# Side-chain requirements of a minibinder for a DUF4375 protein

A binder for this site on the DUF4375 domain-containing protein from Pseudomonadota faces a mixed chemical problem. The target's helices present aromatic and aliphatic side chains beside carboxylates and amides, so a partner must cover nonpolar surface without stranding polar groups away from water.

Target sequence: MMLDLETWLIDTGAVVLQKLNDEGADSLSPAESGVYWMWWIDYAVRNSGSFGPLQDVGSTAISDLIAFSERTGLTRLAAWLDSAADESTFCKSYLEHFDEACSELRDVYCADVR

Starting sequence of the 84-residue minibinder: LLDEYRPLLRRMAEEAAAGFRRGEDEEEFFFKAREEAEERVRELVDEMEREGKIEEHQRLDVFVLFHSYVMMLIRREVRKIKRQ

All structures and binding outcomes here come from computation rather than experiment. The binder meets the target mainly through helix 3, with support from helices 1 and 2. Each variant is made from, and compared with, the best design so far, called the current lead.

## Helix 3 and the opposing helical face

The first variant combines E to K at position 24 with Y to R at position 69. Binder E24 lies in a loop with no lasting target contact, while Y69 on helix 3 rests against target I10. The pair is predicted to stabilize the complex and is carried forward. R69 keeps the I10 contact and adds a salt bridge to target D11, while binder L2 shifts from target A14 to L17 and Q18. Since K24 also lacks a steady partner, the salt bridge is the likelier cause, although this variant does not isolate it.

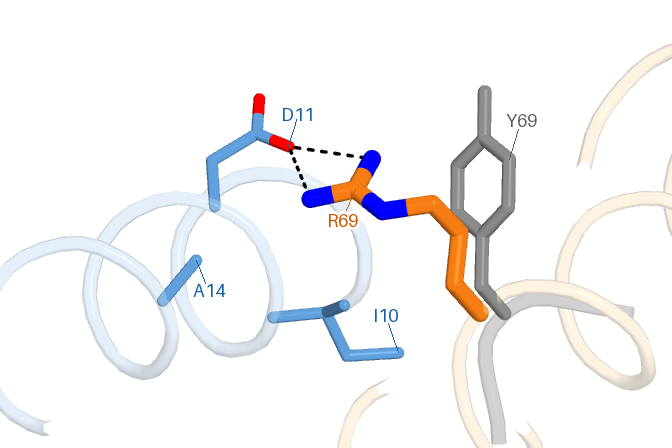
Y to R at binder position 69, with the old side chain in gray, the new one in orange and target I10, D11 and A14 in blue. Each close-up shows one of several predicted models, with close polar atoms joined by dashes; the text follows the consensus of the predictions, so the two can differ.

L to V at position 65 shortens a helix 3 side chain that sits against target A14, L17 and W39. The predicted result is strong destabilization. Valine retains those partners, but binder L2 loses target L17 and Q18. A shorter, β-branched residue probably fills this nonpolar space less well and is less favorable in a helix.

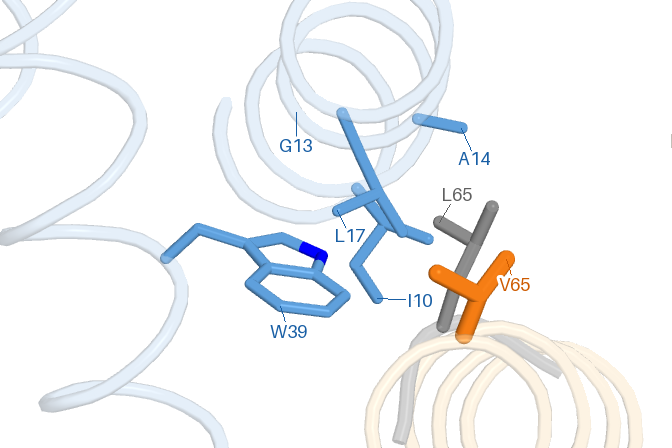
L to V at binder position 65, beside target A14, L17 and W39.

L to F at position 1 accompanies H to Y at position 67. Binder L1, in the terminal loop, grazes target Q18, and H67 on helix 3 lies against target Y43 and hydrogen bonds to it. Together the substitutions are predicted to destabilize the complex greatly. Y67 contacts target Y43 and N47 without the hydrogen bond, and F1 only brushes target Q18 and N21. The lost bond may be responsible, though binder L2 also releases Q18.

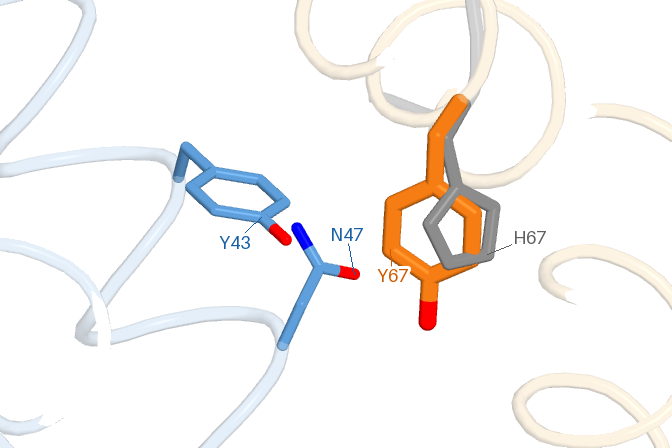
H to Y at binder position 67, with target Y43 and N47.

Further along helix 3, M to L at position 72 replaces a side chain spanning target E6, T7 and I10. This is predicted to destabilize the complex. Leucine touches the same residues, and only the packing of binder L2 against target Q18 disappears, so the contacts explain little. Unbranched, flexible methionine may follow this surface more closely.

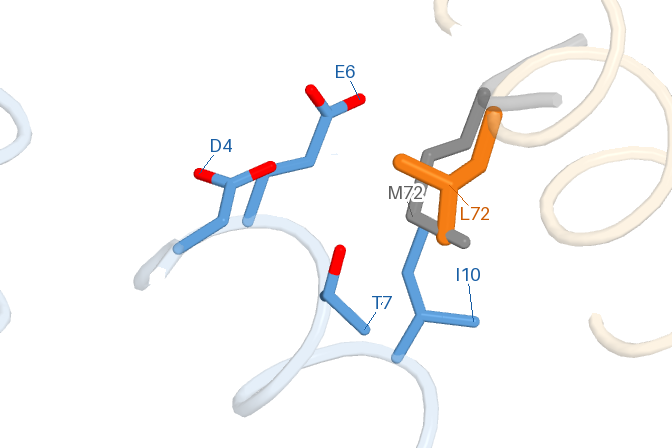
M to L at binder position 72, near target E6, T7 and I10.

Early in helix 3, Q to S at position 58 is paired with D to P at position 61. Binder Q58 touches target N21 and hydrogen bonds to its backbone, while D61 contacts target L17 and accepts hydrogen bonds from Y36 and W40. A large destabilization is predicted. S58 still bonds to N21, but P61 merely rests against L17 and W40. Losing those polar partners plausibly contributes, as may proline's constraint on the backbone.

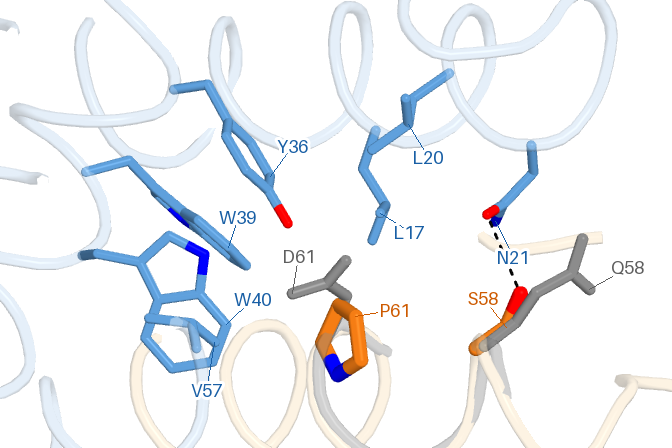
Q to S at binder position 58 and D to P at position 61, among target L17, N21, Y36 and W40.

R to S at position 76, late in helix 3, removes an arginine that hydrogen bonds to target T7. The substitution is predicted to destabilize the complex. Serine finds no steady partner, presumably because it is too short, and the distant binder L2 loses target L17 and Q18.

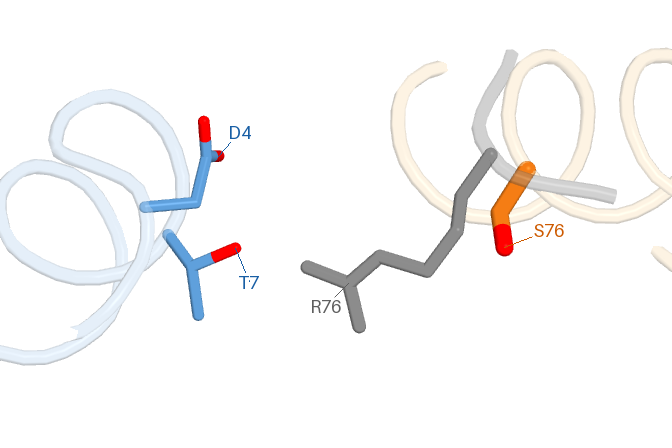
R to S at binder position 76, with target D4 and T7.

Another variant joins R to V at position 69 with M to V at position 72. Both original residues touch target I10; R69 also pairs with target D11, and M72 reaches target E6 and T7. The complex is predicted to be destabilized. The salt bridge and the T7 contact vanish, and V69 scarcely reaches I10, although binder S68 now meets it. Both valines appear too short, but their effects cannot be separated.

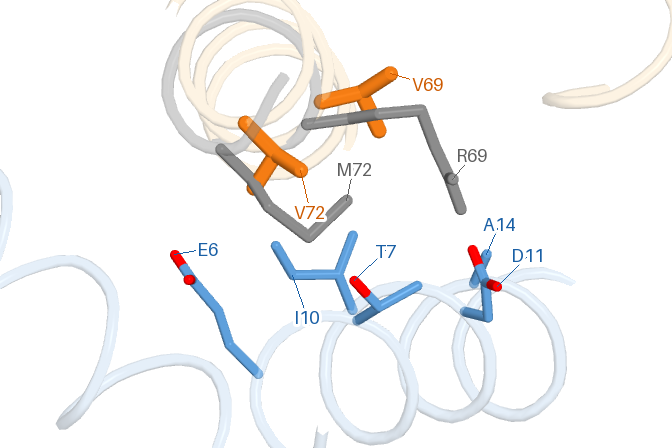
R to V at binder position 69 and M to V at position 72, facing target E6, T7, I10 and D11.

## The N-terminus and the aromatic patch

L to M at position 1 changes the terminal residue that grazes target Q18. It is predicted to stabilize the complex, and M1 joins K24 and R69 in the current lead. Methionine touches Q18 just as lightly, so the contacts do not explain the gain.

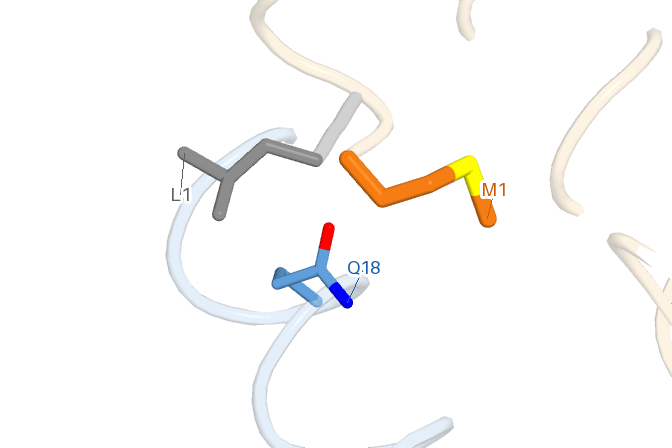
L to M at binder position 1, beside target Q18.

L to D at position 65 puts a carboxylate where leucine meets target A14, L17 and W39. Destabilization is predicted. Aspartate keeps only W39, and the likely costs are lost nonpolar packing and a charge partly removed from water.

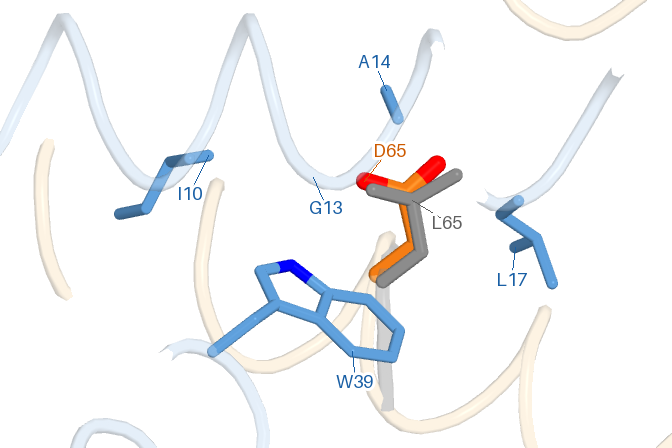
L to D at binder position 65, with target A14, L17 and W39.

V to L at position 62 comes with L to E at position 65. On helix 3, V62 skims target L17 and N21, while L65 covers target A14, L17 and W39. This combination is predicted to destabilize the complex severely. E65 keeps leucine's partners and L62 brushes only L17. Reaching the patch is probably insufficient when the side chain is charged, although position 62 may share the blame.

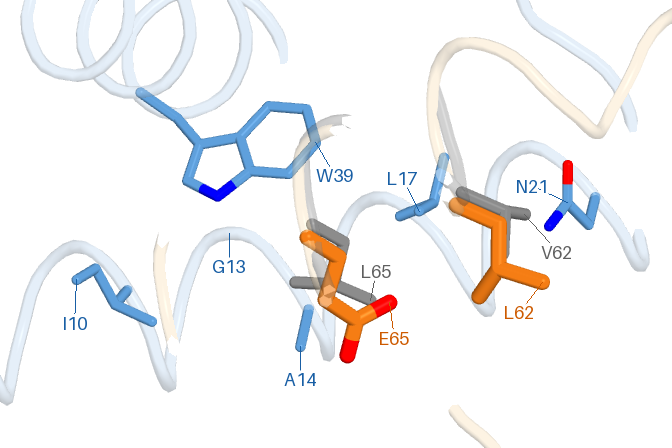
V to L at binder position 62 and L to E at position 65, near target A14, L17, N21 and W39.

D to N at position 61 neutralizes the residue that hydrogen bonds to target Y36 and W40. The prediction is a strongly destabilized complex. Asparagine preserves those bonds but no longer packs against Y36, and binder Q58 loses its bond to the target N21 backbone. A carboxylate may be the stronger acceptor here, though the contacts hardly account for so large a loss.

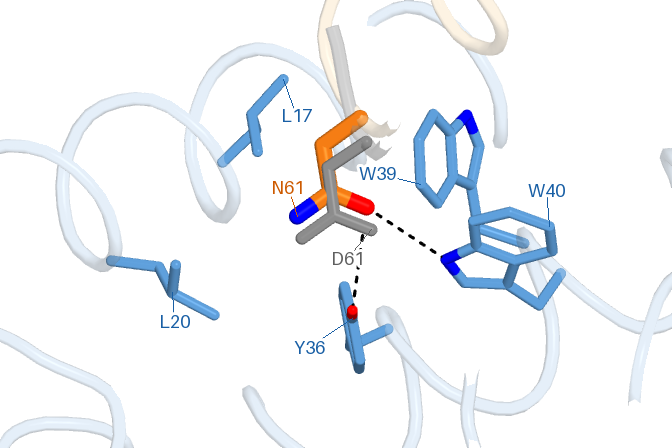
D to N at binder position 61, among target L17, Y36 and W40.

H to V at position 67 is combined with R to Y at position 69, replacing the residues that hydrogen bond to target Y43 and pair with target D11. These substitutions are predicted to destabilize the complex markedly. V67 still touches Y43 and Y69 touches target I10, but both polar interactions are gone, suggesting that packing alone cannot replace them.

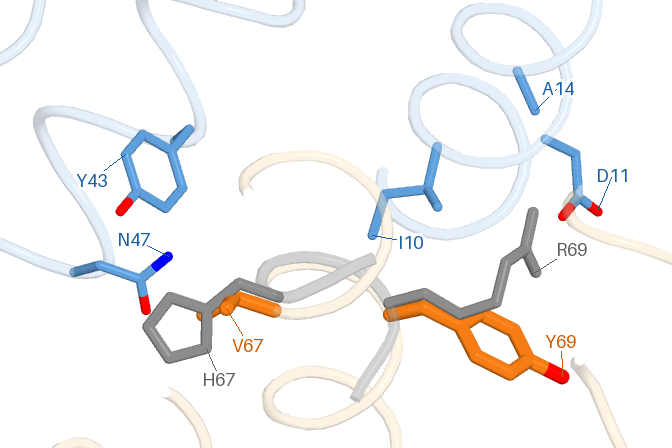
H to V at binder position 67 and R to Y at position 69, with target I10, D11 and Y43.

R to S at position 34 accompanies V to Y at position 64. From helix 2, R34 hydrogen bonds to the side chain and backbone of target N47, while V64 on helix 3 nestles among target W39, W40 and Y43. Strong destabilization is predicted. S34 hardly reaches N47, whereas Y64 keeps the aromatic contacts and bonds to target D56. Binder M71 and R75 also gain contacts with N47. Either the lost arginine bonds or crowding by tyrosine could outweigh these additions.

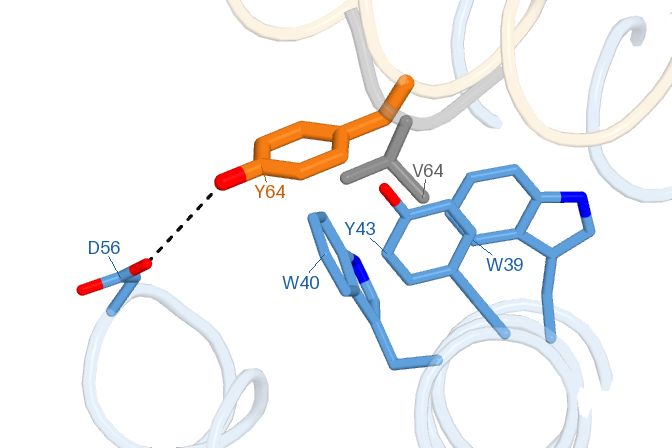
V to Y at binder position 64, among target W39, W40, Y43 and D56.

## The acidic edge and the flanking contacts

V to I at position 62 and R to H at position 69 alter, respectively, a light contact with target L17 and N21 and the salt bridge to target D11. The pair is predicted to destabilize the complex greatly. I62 behaves much like valine, but H69 only grazes target I10 and D11. Shorter and mostly neutral, histidine is probably a poor partner for D11, and a new salt bridge from binder R76 to target D4 does not appear to compensate.

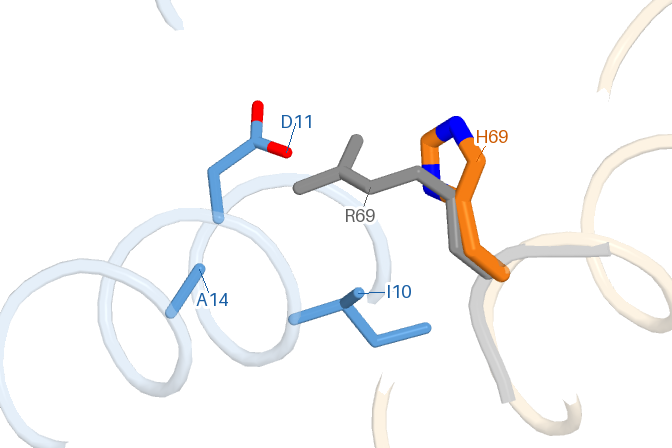
R to H at binder position 69, beside target I10, D11 and A14.

V to S at position 62 is paired with M to S at position 72. The valine skims target L17 and N21, and the methionine lies across target E6, T7 and I10. The predicted destabilization is large. S62 has no lasting contact, and S72 trades its packing for a hydrogen bond to E6, probably poor compensation for uncovered nonpolar surface.

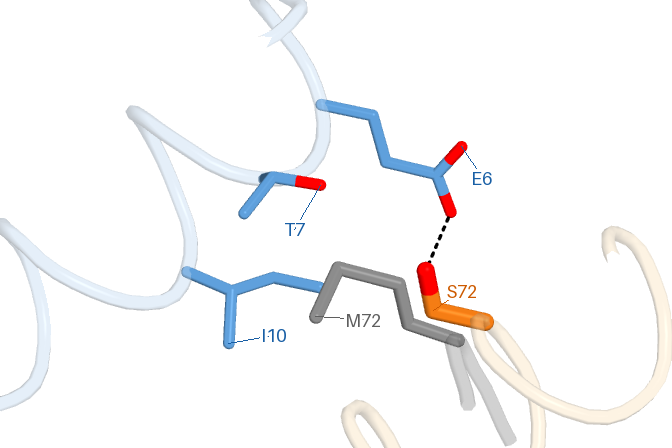
M to S at binder position 72, with target E6, T7 and I10.

On helix 1, L to H at position 2 replaces a residue that lies against target L17 and Q18 and bonds to Q18 through its backbone. This is predicted to destabilize the complex strongly. Histidine holds no steady contact, and binder Q58 loses its bond to target N21. The location seems to suit an aliphatic side chain better than a polar ring.

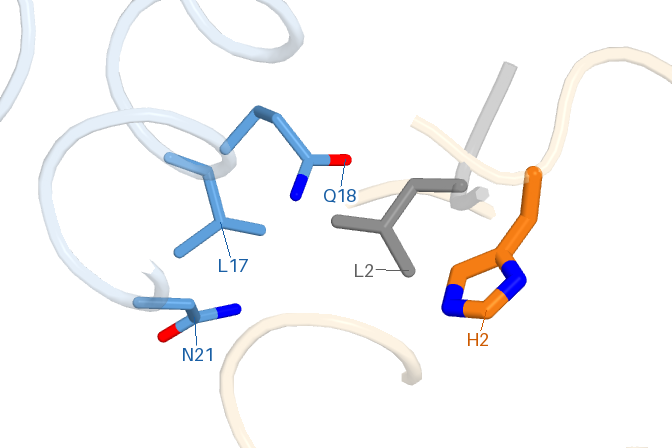
L to H at binder position 2, near target L17, Q18 and N21.

D to P at position 61, now made alone, removes the hydrogen-bond partner of target Y36 and W40. It is predicted to destabilize the complex. Proline touches target L17 and W40 without those bonds, again suggesting a preference for the carboxylate. The larger loss alongside S58 hints that binder Q58 contributes, but the contacts do not explain why proline fares less badly than asparagine.

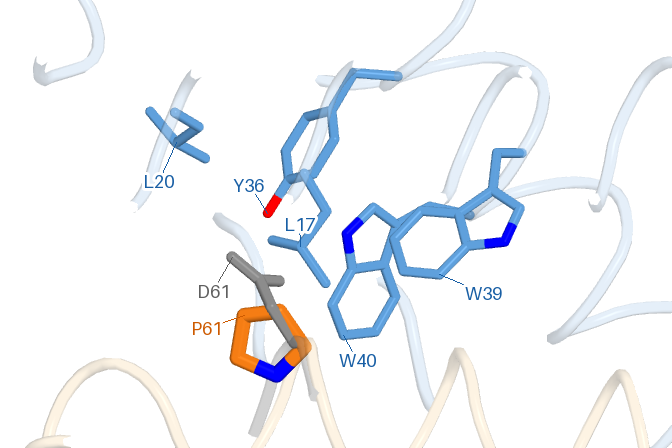
D to P at binder position 61, with target L17, Y36 and W40.

R to L at position 69 exchanges the residue touching target I10 and D11 for a nonpolar one. The prediction is a destabilized complex. Leucine retains I10 but loses the salt bridge, even as binder R76 gains one with target D4. This single substitution supports the inference that charge pairing with D11 is what favors arginine.

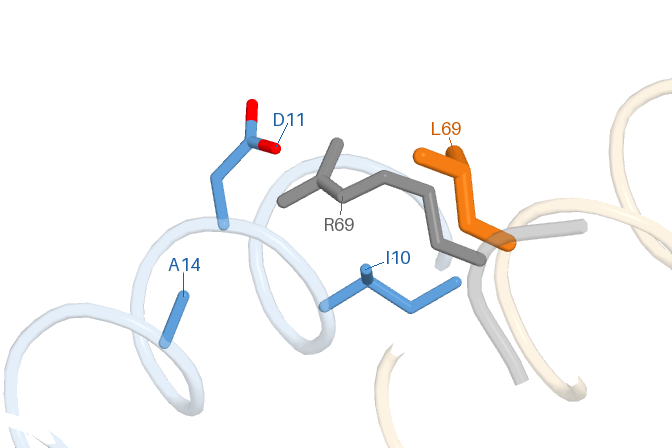
R to L at binder position 69, facing target I10, D11 and A14.

L to F at position 2 comes with R to T at position 75. Binder L2 contacts target L17 and Q18, while R75 on helix 3 pairs with target E6 but sits near the like charge of target R46. Together they are predicted to destabilize the complex severely. F2 keeps the packing without the backbone hydrogen bond, and T75 has no steady partner. Any relief of repulsion seems to be outweighed by these losses.

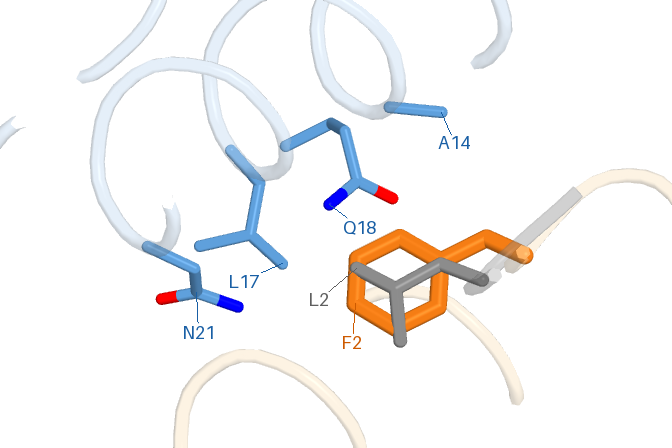
L to F at binder position 2, beside target A14, L17, Q18 and N21.

## The interface as a whole

The best design carries L to M at position 1, E to K at position 24 and Y to R at position 69. Its interface is modelled with confidence, and its complex is predicted to be far more stable than that of the starting design.

Final sequence: MLDEYRPLLRRMAEEAAAGFRRGKDEEEFFFKAREEAEERVRELVDEMEREGKIEEHQRLDVFVLFHSRVMMLIRREVRKIKRQ

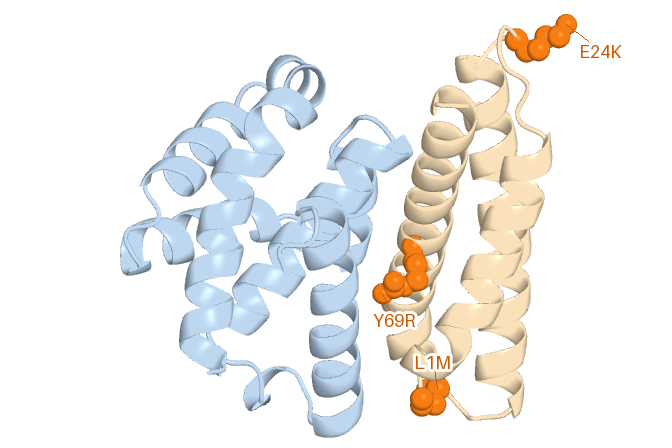
The final complex, with the target in pale blue, the binder in pale orange and side chains that differ from the start as orange spheres.

The predictions favor a binder whose helix 3 offers well-fitted nonpolar side chains: leucine at position 65 against target A14, L17 and W39, and flexible methionine at 72 across target E6, T7 and I10. Leucine at position 2 extends this surface to target L17 and Q18, although its contacts shift with many distant substitutions and deserve cautious interpretation. Methionine is favored over leucine at position 1 for no evident structural reason.

Around this packing, the favored polar residues are aspartate at 61 for target Y36 and W40, arginine at 69 for target D11, and arginine at 76 for target T7. Paired substitutions give less certain support for keeping binder V64 in the aromatic patch, and binder R34, Q58, H67 and R75 opposite target N47, N21, Y43 and E6, respectively. The predictions disfavor charge or β-branching at 65, shorter or branched residues at 72, rings at 2, and loss of charge at 61, 69 or 76, even where the replacement keeps most of the original contacts.